Researcher: The target is a putative ATP/GTP-binding protein from bacteria: MTWASRSEGTGQTSTPEELLGAAHAACFSMAFAKVLGDEGTPPETIQATAAVTFSQGTGITGSHLLVSATVPGLTSERFAELAEQAKQNCPVSVALAGVTVTLEASLA

The starting antibody Fv, with heavy (HC) and light (LC) chains each numbered sequentially, is: VH: EVQLVQSGAEVKKPGSSVKVSCKASGGSLRDYSISWVRQAPGQGLEWMGVIIPLFDKTNYAQKFQGRVTITADESTSTAYMELSSLRSEDTAVYYCARRDVAGGGGGLRVYWGQGTLVTVSS VL: NFMLTQPHSVSESPGKTVTISCTRSSGDIGNHYVQWYQQRPGSAPTTVIYDNSNRPSGVPDRFSGSIDSSSNSASLTISGLKTEDEADYYCQSSASASFLWVFGGGTKLTVL

Modelled complex:
């Protein structure tokens, strides 16, 4: 996971919402890598992005994590459980406790 | 300002293939996913699959696995859906739909193409 | 996997309020955003609600969306009904894995 790869895709580095999304995705990826390593199934790859929702008059109302990871030896059921743990424990998710945080995660 | 423009209607024989294009304006393909959704006459919406260029990832609905191929050309901002071994039951309007995956506040907002009618008849 | 169940049809008079339900068969509806699409005859769908409750620019504020975790359902509410609201309405959500979309069966709204 790198910051630069998202910037390359647009030629434009960010609105505040995009930066928040990138921070959330990075935080999630680090937490998920730790959780997967502790399970004895370290990841080969983790790709993550977060789509942040802004509602005029309210502000930031949500962050939706989209994740694809290659994790040899892990079942889809366990993958989903560990991804949810990472979402809940990631410091940015904790900081966003007042908004909706959701996750779509796919074992590659 | 977001537009998805699809290729024109097609008439196909059973057993052949069809390839529908979807050109997106505005932004980079890496900022969104492209899903393909079809609607048979008088029926509801049926998801076929998705491409996520940022992840270099495609996923297909089990029903279409082995018959559908979804690709994207980032240089032309165009996604394609190819459906092979066509049957009369594949007669439908085929839509592309984009969903932002790394957006500046739009969340998971979805935009739809105009649809492409594919008629499969002998 | 899961299903989204919508009533087949609803009807109501101009000026009144209608609510269209969308019930998820398994998994917590609160874990995945719900979208609502409007489709007029012969036209492509258009988004009227995304991320459970947000309206795209140009959608009137008489359209609202909500979720109810206790019934595991989402609702689209249209107040001040106008004849132009007559259309099919679809809810959509995601599976927990594989980026899979699921659509509800659609609800035909008739404005009498």
């Amino acid at each position: 996971m790198t910051w630069a790869s998202r910037s390359e895709g647009t030629g434009q580095t960010s609105t505040p919402e995009e930066l928040l999304g990138a921070a959330h995705a990075a935080c999630f990826s680090m937490a998920f890598a730790k959780v997967l390593g502790d399970e004895g199934t370290p990841p080969e790859t983790i790709q993550a992005t977060a789509a942040v929702t802004f509602s005029q008059g309210t502000g930031i109302t949500g962050s939706h994590l989209l994740v694809s990871a290659t994790v040899p030896g892990l079942t889809s059921e366990r993958f989903a459980e560990l991804a949810e743990q990472a979402k809940q424990n990631c410091p940015v998710s904790v900081a966003l406790a007042g908004v909706t945080v959701t996750l779509e995660a796919s074992l590659a | 300002e977001v537009q998805l423009v699809q290729s024109g209607a097609e008439v196909k024989k059973p057993g052949s293939s069809v390839k529908v294009s979807c050109k997106a304006s505005g932004g980079s393909l890496r900022d969104y996913s492209i899903s393909w959704v079809r609607q048979a006459p008088g029926q509801g919406l049926e998801w076929m699959g998705v491409i996520i260029p940022l992840f270099d990832k495609t996923n297909y609905a089990q029903k279409f696995q082995g018959r559908v191929t979804i690709t994207a050309d980032e240089s032309t901002s165009t996604a394609y859906m190819e459906l092979s071994s066509l049957r009369s039951e594949d007669t439908a309007v085929y839509y592309c739909a984009r969903r932002d995956v790394a957006g500046g506040g739009g969340g998971l907002r979805v935009y739809w193409g105009q649809g492409t009618l594919v008629t499969v008849s002998s | 996997n899961f299903m989204l169940t919508q009533p087949h049809s609803v009807s109501e008079s101009p000026g009144k309020t209608v609510t269209i339900s969308c019930t998820r068969s398994s998994g917590d509806i609160g874990n995945h955003y719900v979208q609502w699409y409007q489709q007029r005859p012969g036209s492509a769908p258009t988004t009227v609600i995304y991320d459970n409750s947000n309206r795209p620019s140009g959608v009137p504020d008489r359209f609202s969306g909500s979720i109810d975790s206790s019934s595991n359902s989402a609702s689209l509410t249209i107040s001040g009904l106008k004849t132009e609201d007559e259309a099919d309405y679809y809810c959509q959500s995601s599976a927990s894995a594989s980026f899979l979309w699921v659509f509800g069966g659609g609800t035909k709204l008739t404005v009498l």

Modeller: All structures and outcomes here come from comparing predicted interfaces, not from measurement.

Researcher: What does LC H32N, in CDR-L1, do?

Modeller: It is predicted to improve binding and becomes the template. Histidine only grazes target T102 and L103, while the smaller asparagine also brushes H64 and E104. LC Y33 stops resting on target T102. Such light contacts do not clearly explain the gain.

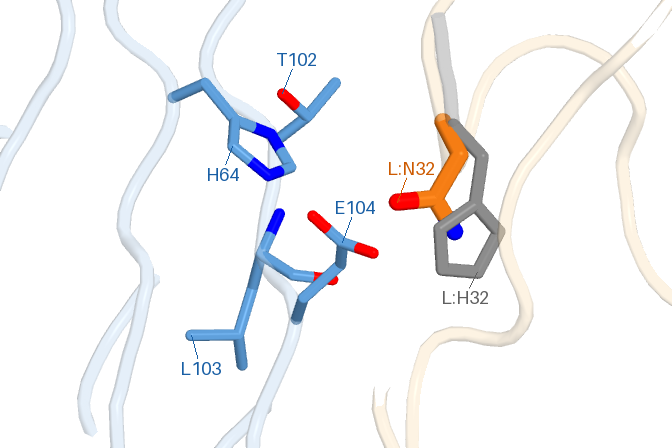
LC H32N near target H64, T102, L103 and E104, with the old side chain gray, the new one orange and the target blue. The close-ups each come from a single predicted structure, whose polar contacts are dashed; the text counts only contacts that most of the models share.

Researcher: And next door, LC N31L?

Modeller: It ranks worse, so the template stays. Asparagine lies loosely against target T102 and L103, whereas leucine just reaches E81. LC Y33 regains its packing on target T102, but leucine may find too little nonpolar surface to bury itself against.

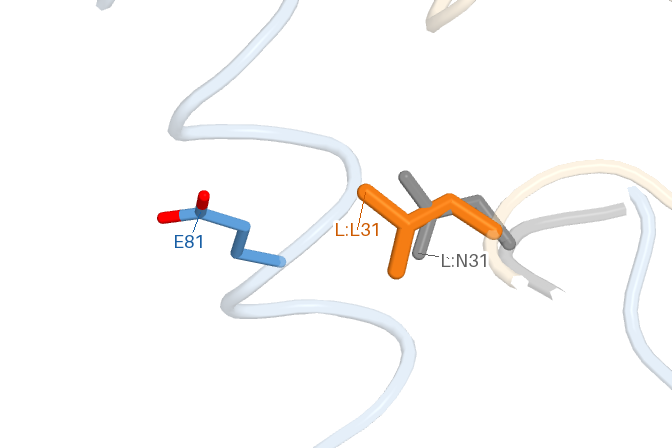
LC N31L near target E81, with the old binder overlaid on the new pose.

Researcher: How about HC D100A + LC G30Y + LC N31S + LC F99R?

Modeller: The calculation disfavors the set. In CDR-L3, phenylalanine covers target L66, V67 and E104 through S106. Arginine keeps some packing, forms a salt bridge with E104, and hydrogen-bonds to S106 and the V67 backbone. The CDR-L1 replacements lose their faint contacts, and HC A100 grazes target A51. The pose shifts, breaking the HC R99 salt bridge to target E104 and the HC G105 backbone bonds to target V52 and F54. No single replacement can be blamed.

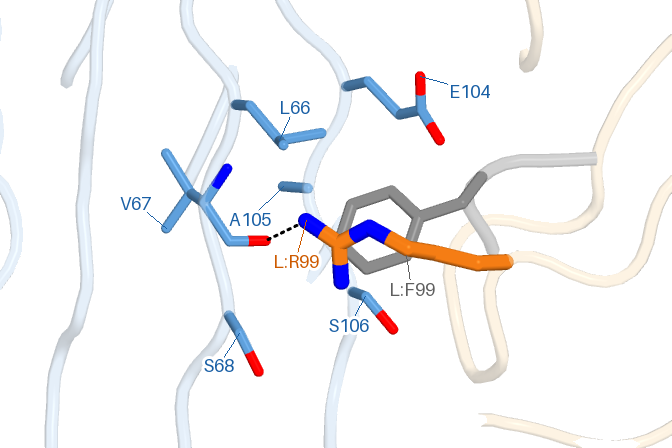
LC F99R beside target L66, V67, E104 and S106.

Researcher: What happens with LC Y33S in CDR-L1?

Modeller: This is predicted to be advantageous and joins the template. Tyrosine packs against target H64 and T100, which serine hardly reaches. However, LC D51 now packs against H64 and hydrogen-bonds to it, suggesting that removing the ring makes room for a polar neighbor.

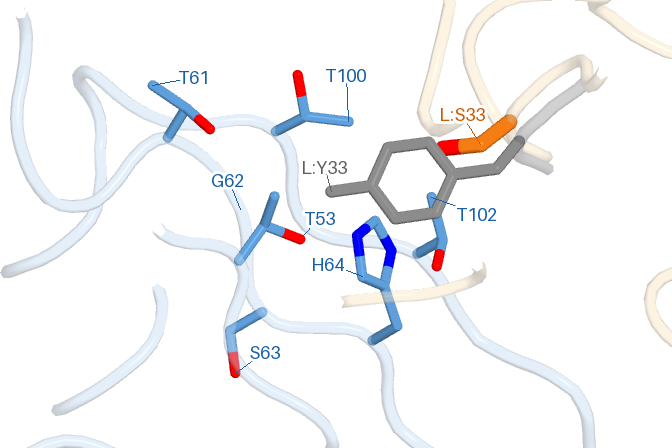
LC Y33S with target T53, H64, T100 and T102.

Researcher: And HC R99K + HC G107R + HC L108I + LC S94R, across the CDR3 loops?

Modeller: Together they are predicted to impair binding and are dropped. Lysine preserves the salt bridge to target E104, and isoleucine the packing on target H64. LC R94 trades serine's hydrogen bond to E104 for a salt bridge and bonds to the target L103 backbone. But HC R107 loses glycine's backbone bond to target V52, and the pose shifts. HC G105 releases target F54, and LC D51 loses its bonds to target T53 and H64. These losses may outweigh the added charge pairing.

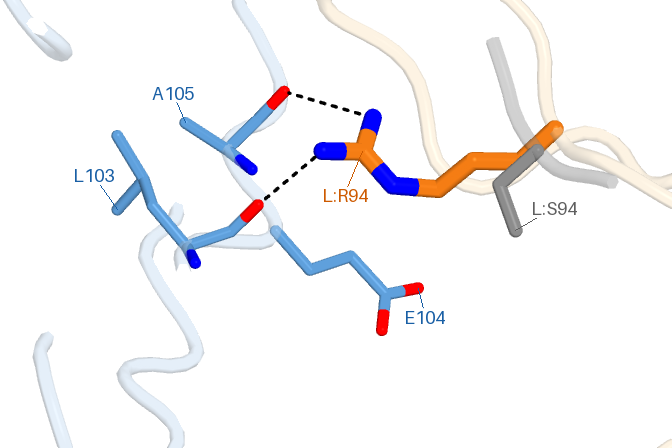
LC S94R near target L103, E104 and A105, with the old binder overlaid on the new pose.

Researcher: What of HC G107W + LC N54S + LC S96Y + LC A97E?

Modeller: That trial ranks far worse. In CDR-L3, Y96 retains the backbone bond to target A105, adding a hydrogen bond to E84 and packing on L103. LC E97 stays peripheral, and LC S54 loses asparagine's faint contacts. HC W107 gives up the backbone bond to target V52, while HC G105 again releases target F54. Disrupted CDR-H3 pairing is a plausible cause, though it is not isolated.

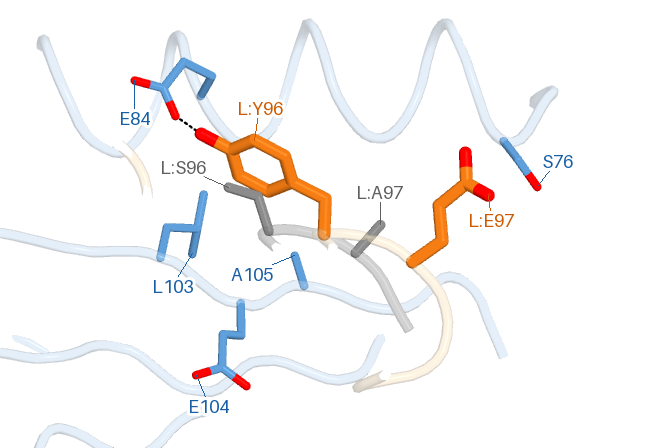
LC S96Y + LC A97E with target S76, E84, L103 and A105.

Researcher: How does LC F99T fare alone?

Modeller: It is predicted to be damaging. Phenylalanine spans the target strands carrying L66 and E104, whereas threonine only skims L66, E104 and S106. LC N32 gains a bond to the target L103 backbone and LC A97 settles against target A80, apparently too little to replace the ring.

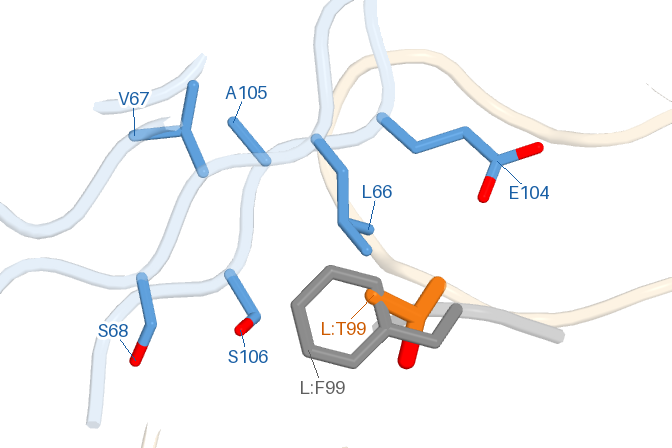
LC F99T facing target L66 through S68 and E104 through S106.

Researcher: And LC N54Q, in CDR-L2?

Modeller: It is predicted to be tolerated, ranking about the same, and the template keeps asparagine. Light contacts with target T53, S55 and T61 give way to a hydrogen bond from the longer amide to S55. Competition from water may make that bond worth little.

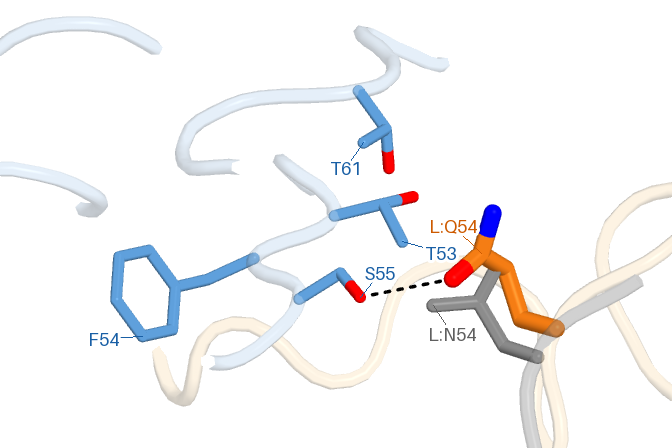
LC N54Q near target T53, F54, S55 and T61.

Researcher: What about LC A97S in CDR-L3?

Modeller: The ranking is essentially unchanged, and alanine stays. It brushes target A105, and serine extends that loose contact to A80 and S106, while LC F99 stops packing against A105. The hydroxyl finds no steady hydrogen-bond partner on the target.

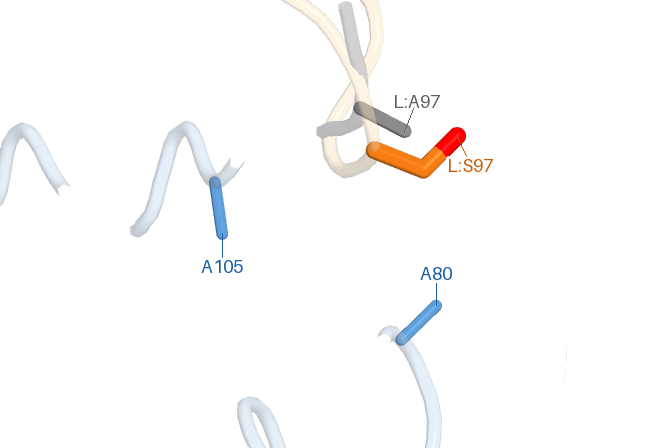
LC A97S beside target A80 and A105.

Researcher: What does HC G105F do in CDR-H3?

Modeller: It is strongly disfavored by the calculation. Glycine's backbone bond to target F54 is replaced by packing against that residue. HC G104 takes over from HC G107 in bonding to target V52, while HC F55 and HC V101 lose their packing on target T49. Glycine probably permits a loop shape that phenylalanine cannot easily adopt.

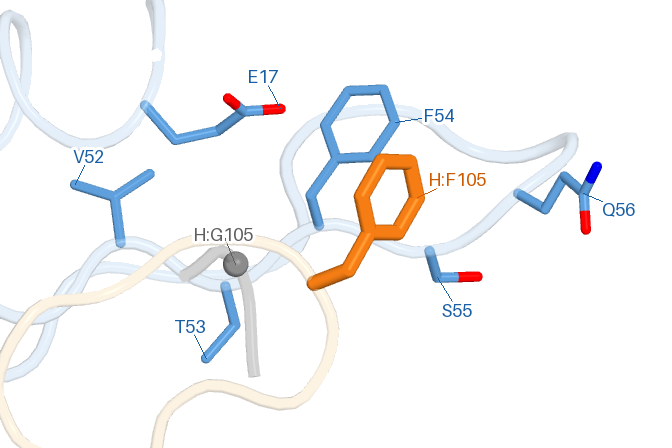
HC G105F with target E17 and V52 through Q56.

Researcher: And HC K57S, in CDR-H2?

Modeller: It is predicted to be neutral and is not carried forward. Lysine only skirts target S68 and S106 through A108, and serine makes no lasting contact, so the long, charged side chain seems dispensable.

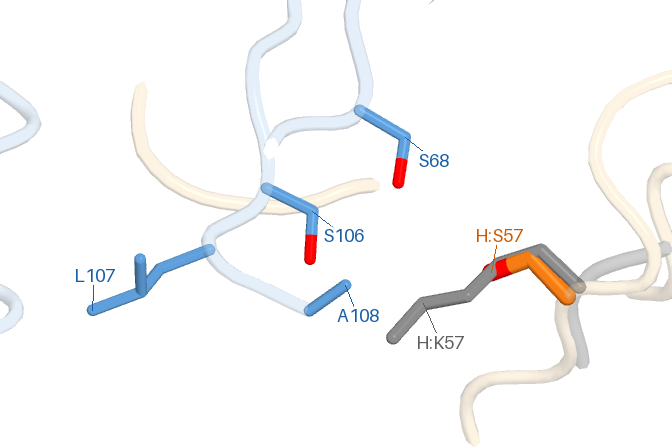
HC K57S near target S68, S106, L107 and A108.

Researcher: How about HC A102R + HC G103R + LC N54Q + LC A95S?

Modeller: The calculation favors this combination, which becomes the template. In CDR-H3, R103 turns glycine's glancing contact with target E18 into packing and a salt bridge. HC R102 and LC Q54 touch the target only lightly, like their predecessors. Where LC A95 grazed target E104, serine pairs backbone to backbone with target A105, a bond LC S96 gives up.

Elsewhere, LC N31, N32 and S33 engage target E84, L103 and T102 respectively, while HC G107 and LC D51 lose their bonds to target V52 and T53. Charge pairing and the rearranged LC contacts could both help, but the credit cannot be divided.

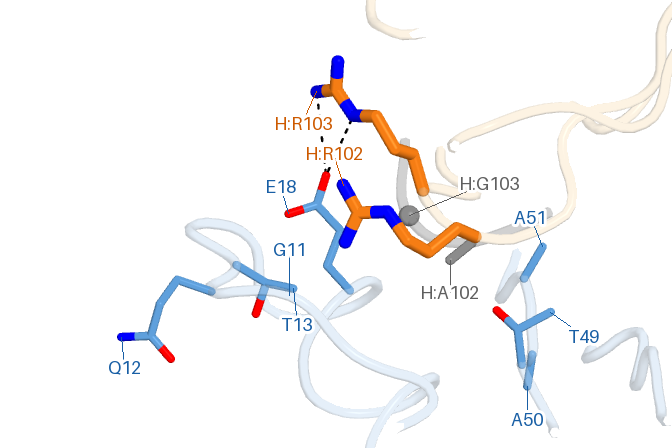
HC A102R + HC G103R with target Q12, E18 and T49 through A51.

Researcher: What follows from LC D51S in CDR-L2?

Modeller: It ranks about level, leaving the template as it is. By now aspartate only grazes target H64, T100 and T102, and serine still brushes T100, so there appears to be little to lose.

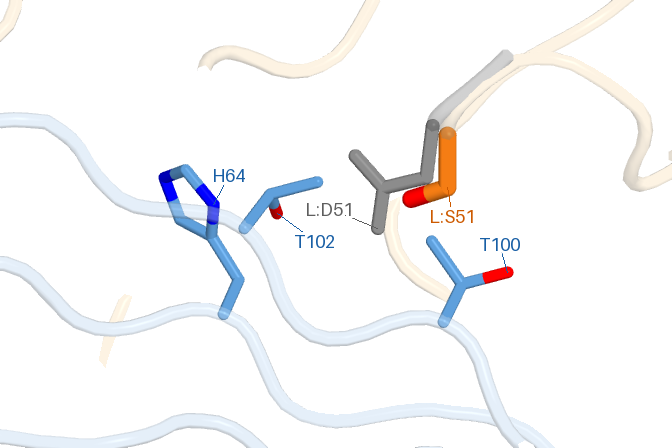
LC D51S near target H64, T100 and T102.

Researcher: And LC F99L?

Modeller: It is predicted to impair binding severely. Leucine retains packing against target L66, E104 and S106, but not V67, S68 or A105. LC S95 and S96 lose their bonds to target A105 and E84, and LC S33 its packing on target T102. Hydrophobicity alone seems insufficient, and the broad ring may also steady the surrounding loops.

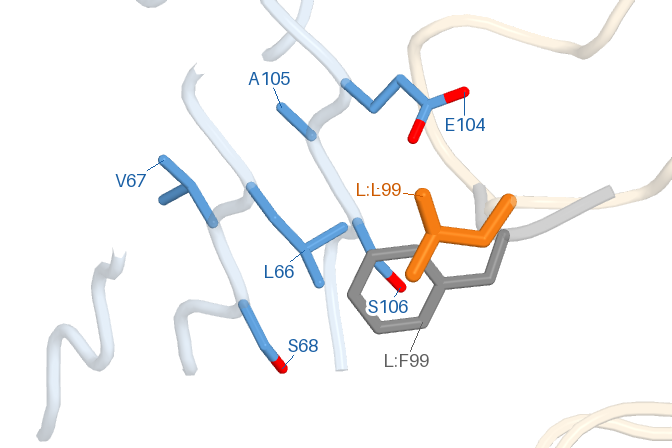
LC F99L facing target L66 through S68 and E104 through S106.

Researcher: What about HC I52W in CDR-H2?

Modeller: This ranks far worse. Both side chains rest on target L66, but with tryptophan, nearby HC F55 loses its packing against target A48, T49 and V67. The extra bulk probably displaces that neighbor, and new packing between LC S96 and target L103 does not compensate.

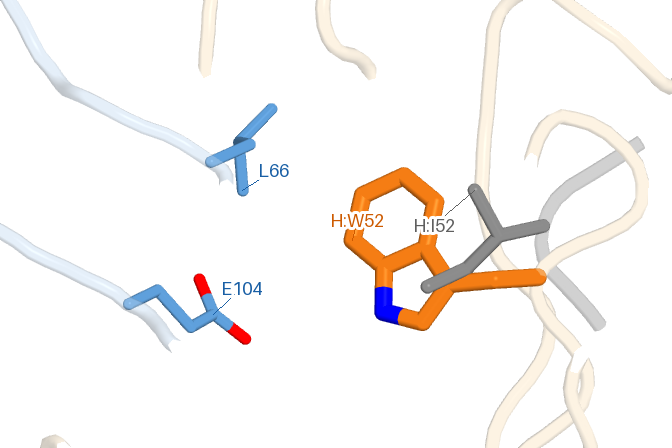
HC I52W with target L66 and E104.

Researcher: And HC R103Y + LC N31H + LC N32Y + LC F99Q?

Modeller: The set is predicted to be highly damaging. HC Y103 still lies against target E18 but cannot form the salt bridge. LC H31 preserves packing on target E84, LC Y32 loses the bond to the target L103 backbone, and LC Q99 keeps none of phenylalanine's contacts. LC S33, S95 and S96 suffer the same losses as with F99L. Removing the ring likely contributes, though its share is unknown.

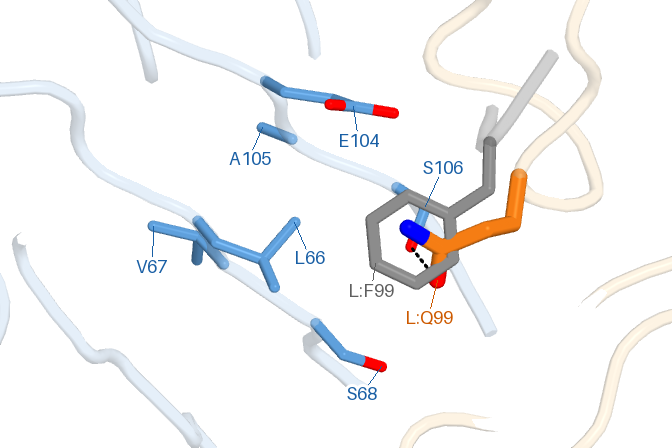
LC F99Q with target L66 through S68 and E104 through S106.

Researcher: Which design is best overall?

Modeller: The template carrying HC A102R + HC G103R + LC H32N + LC Y33S + LC N54Q + LC A95S ranks far better than the start, and its interface is predicted with confidence. Its sequence is: VH: EVQLVQSGAEVKKPGSSVKVSCKASGGSLRDYSISWVRQAPGQGLEWMGVIIPLFDKTNYAQKFQGRVTITADESTSTAYMELSSLRSEDTAVYYCARRDVRRGGGGLRVYWGQGTLVTVSS VL: NFMLTQPHSVSESPGKTVTISCTRSSGDIGNNSVQWYQQRPGSAPTTVIYDNSQRPSGVPDRFSGSIDSSSNSASLTISGLKTEDEADYYCQSSSSASFLWVFGGGTKLTVL

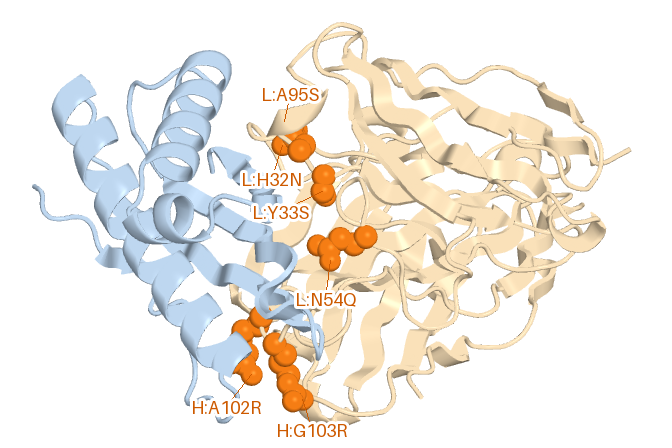
The final complex, with the target pale blue, the binder pale orange and the replaced side chains as orange spheres.

Researcher: What does this target want from a binder?

Modeller: The predictions favor nonpolar packing on the target strands around T49 and L66, supplied by HC I52, L54, F55 and V101 and by LC F99. They also favor backbone pairing, from HC G105 to target V52 and F54, and from LC S95, A97 and S98 around target A105. Small polar side chains suit LC 32 and 33. Arginine at HC 103 complements target E18, although that evidence comes only from combined replacements. HC 57 and LC 51, 54 and 97 tolerate the polar alternatives tried singly.

The predictions argue against removing the LC F99 ring, placing leucine at LC 31, or adding bulk at HC 52, HC 105 and, less certainly, HC 107.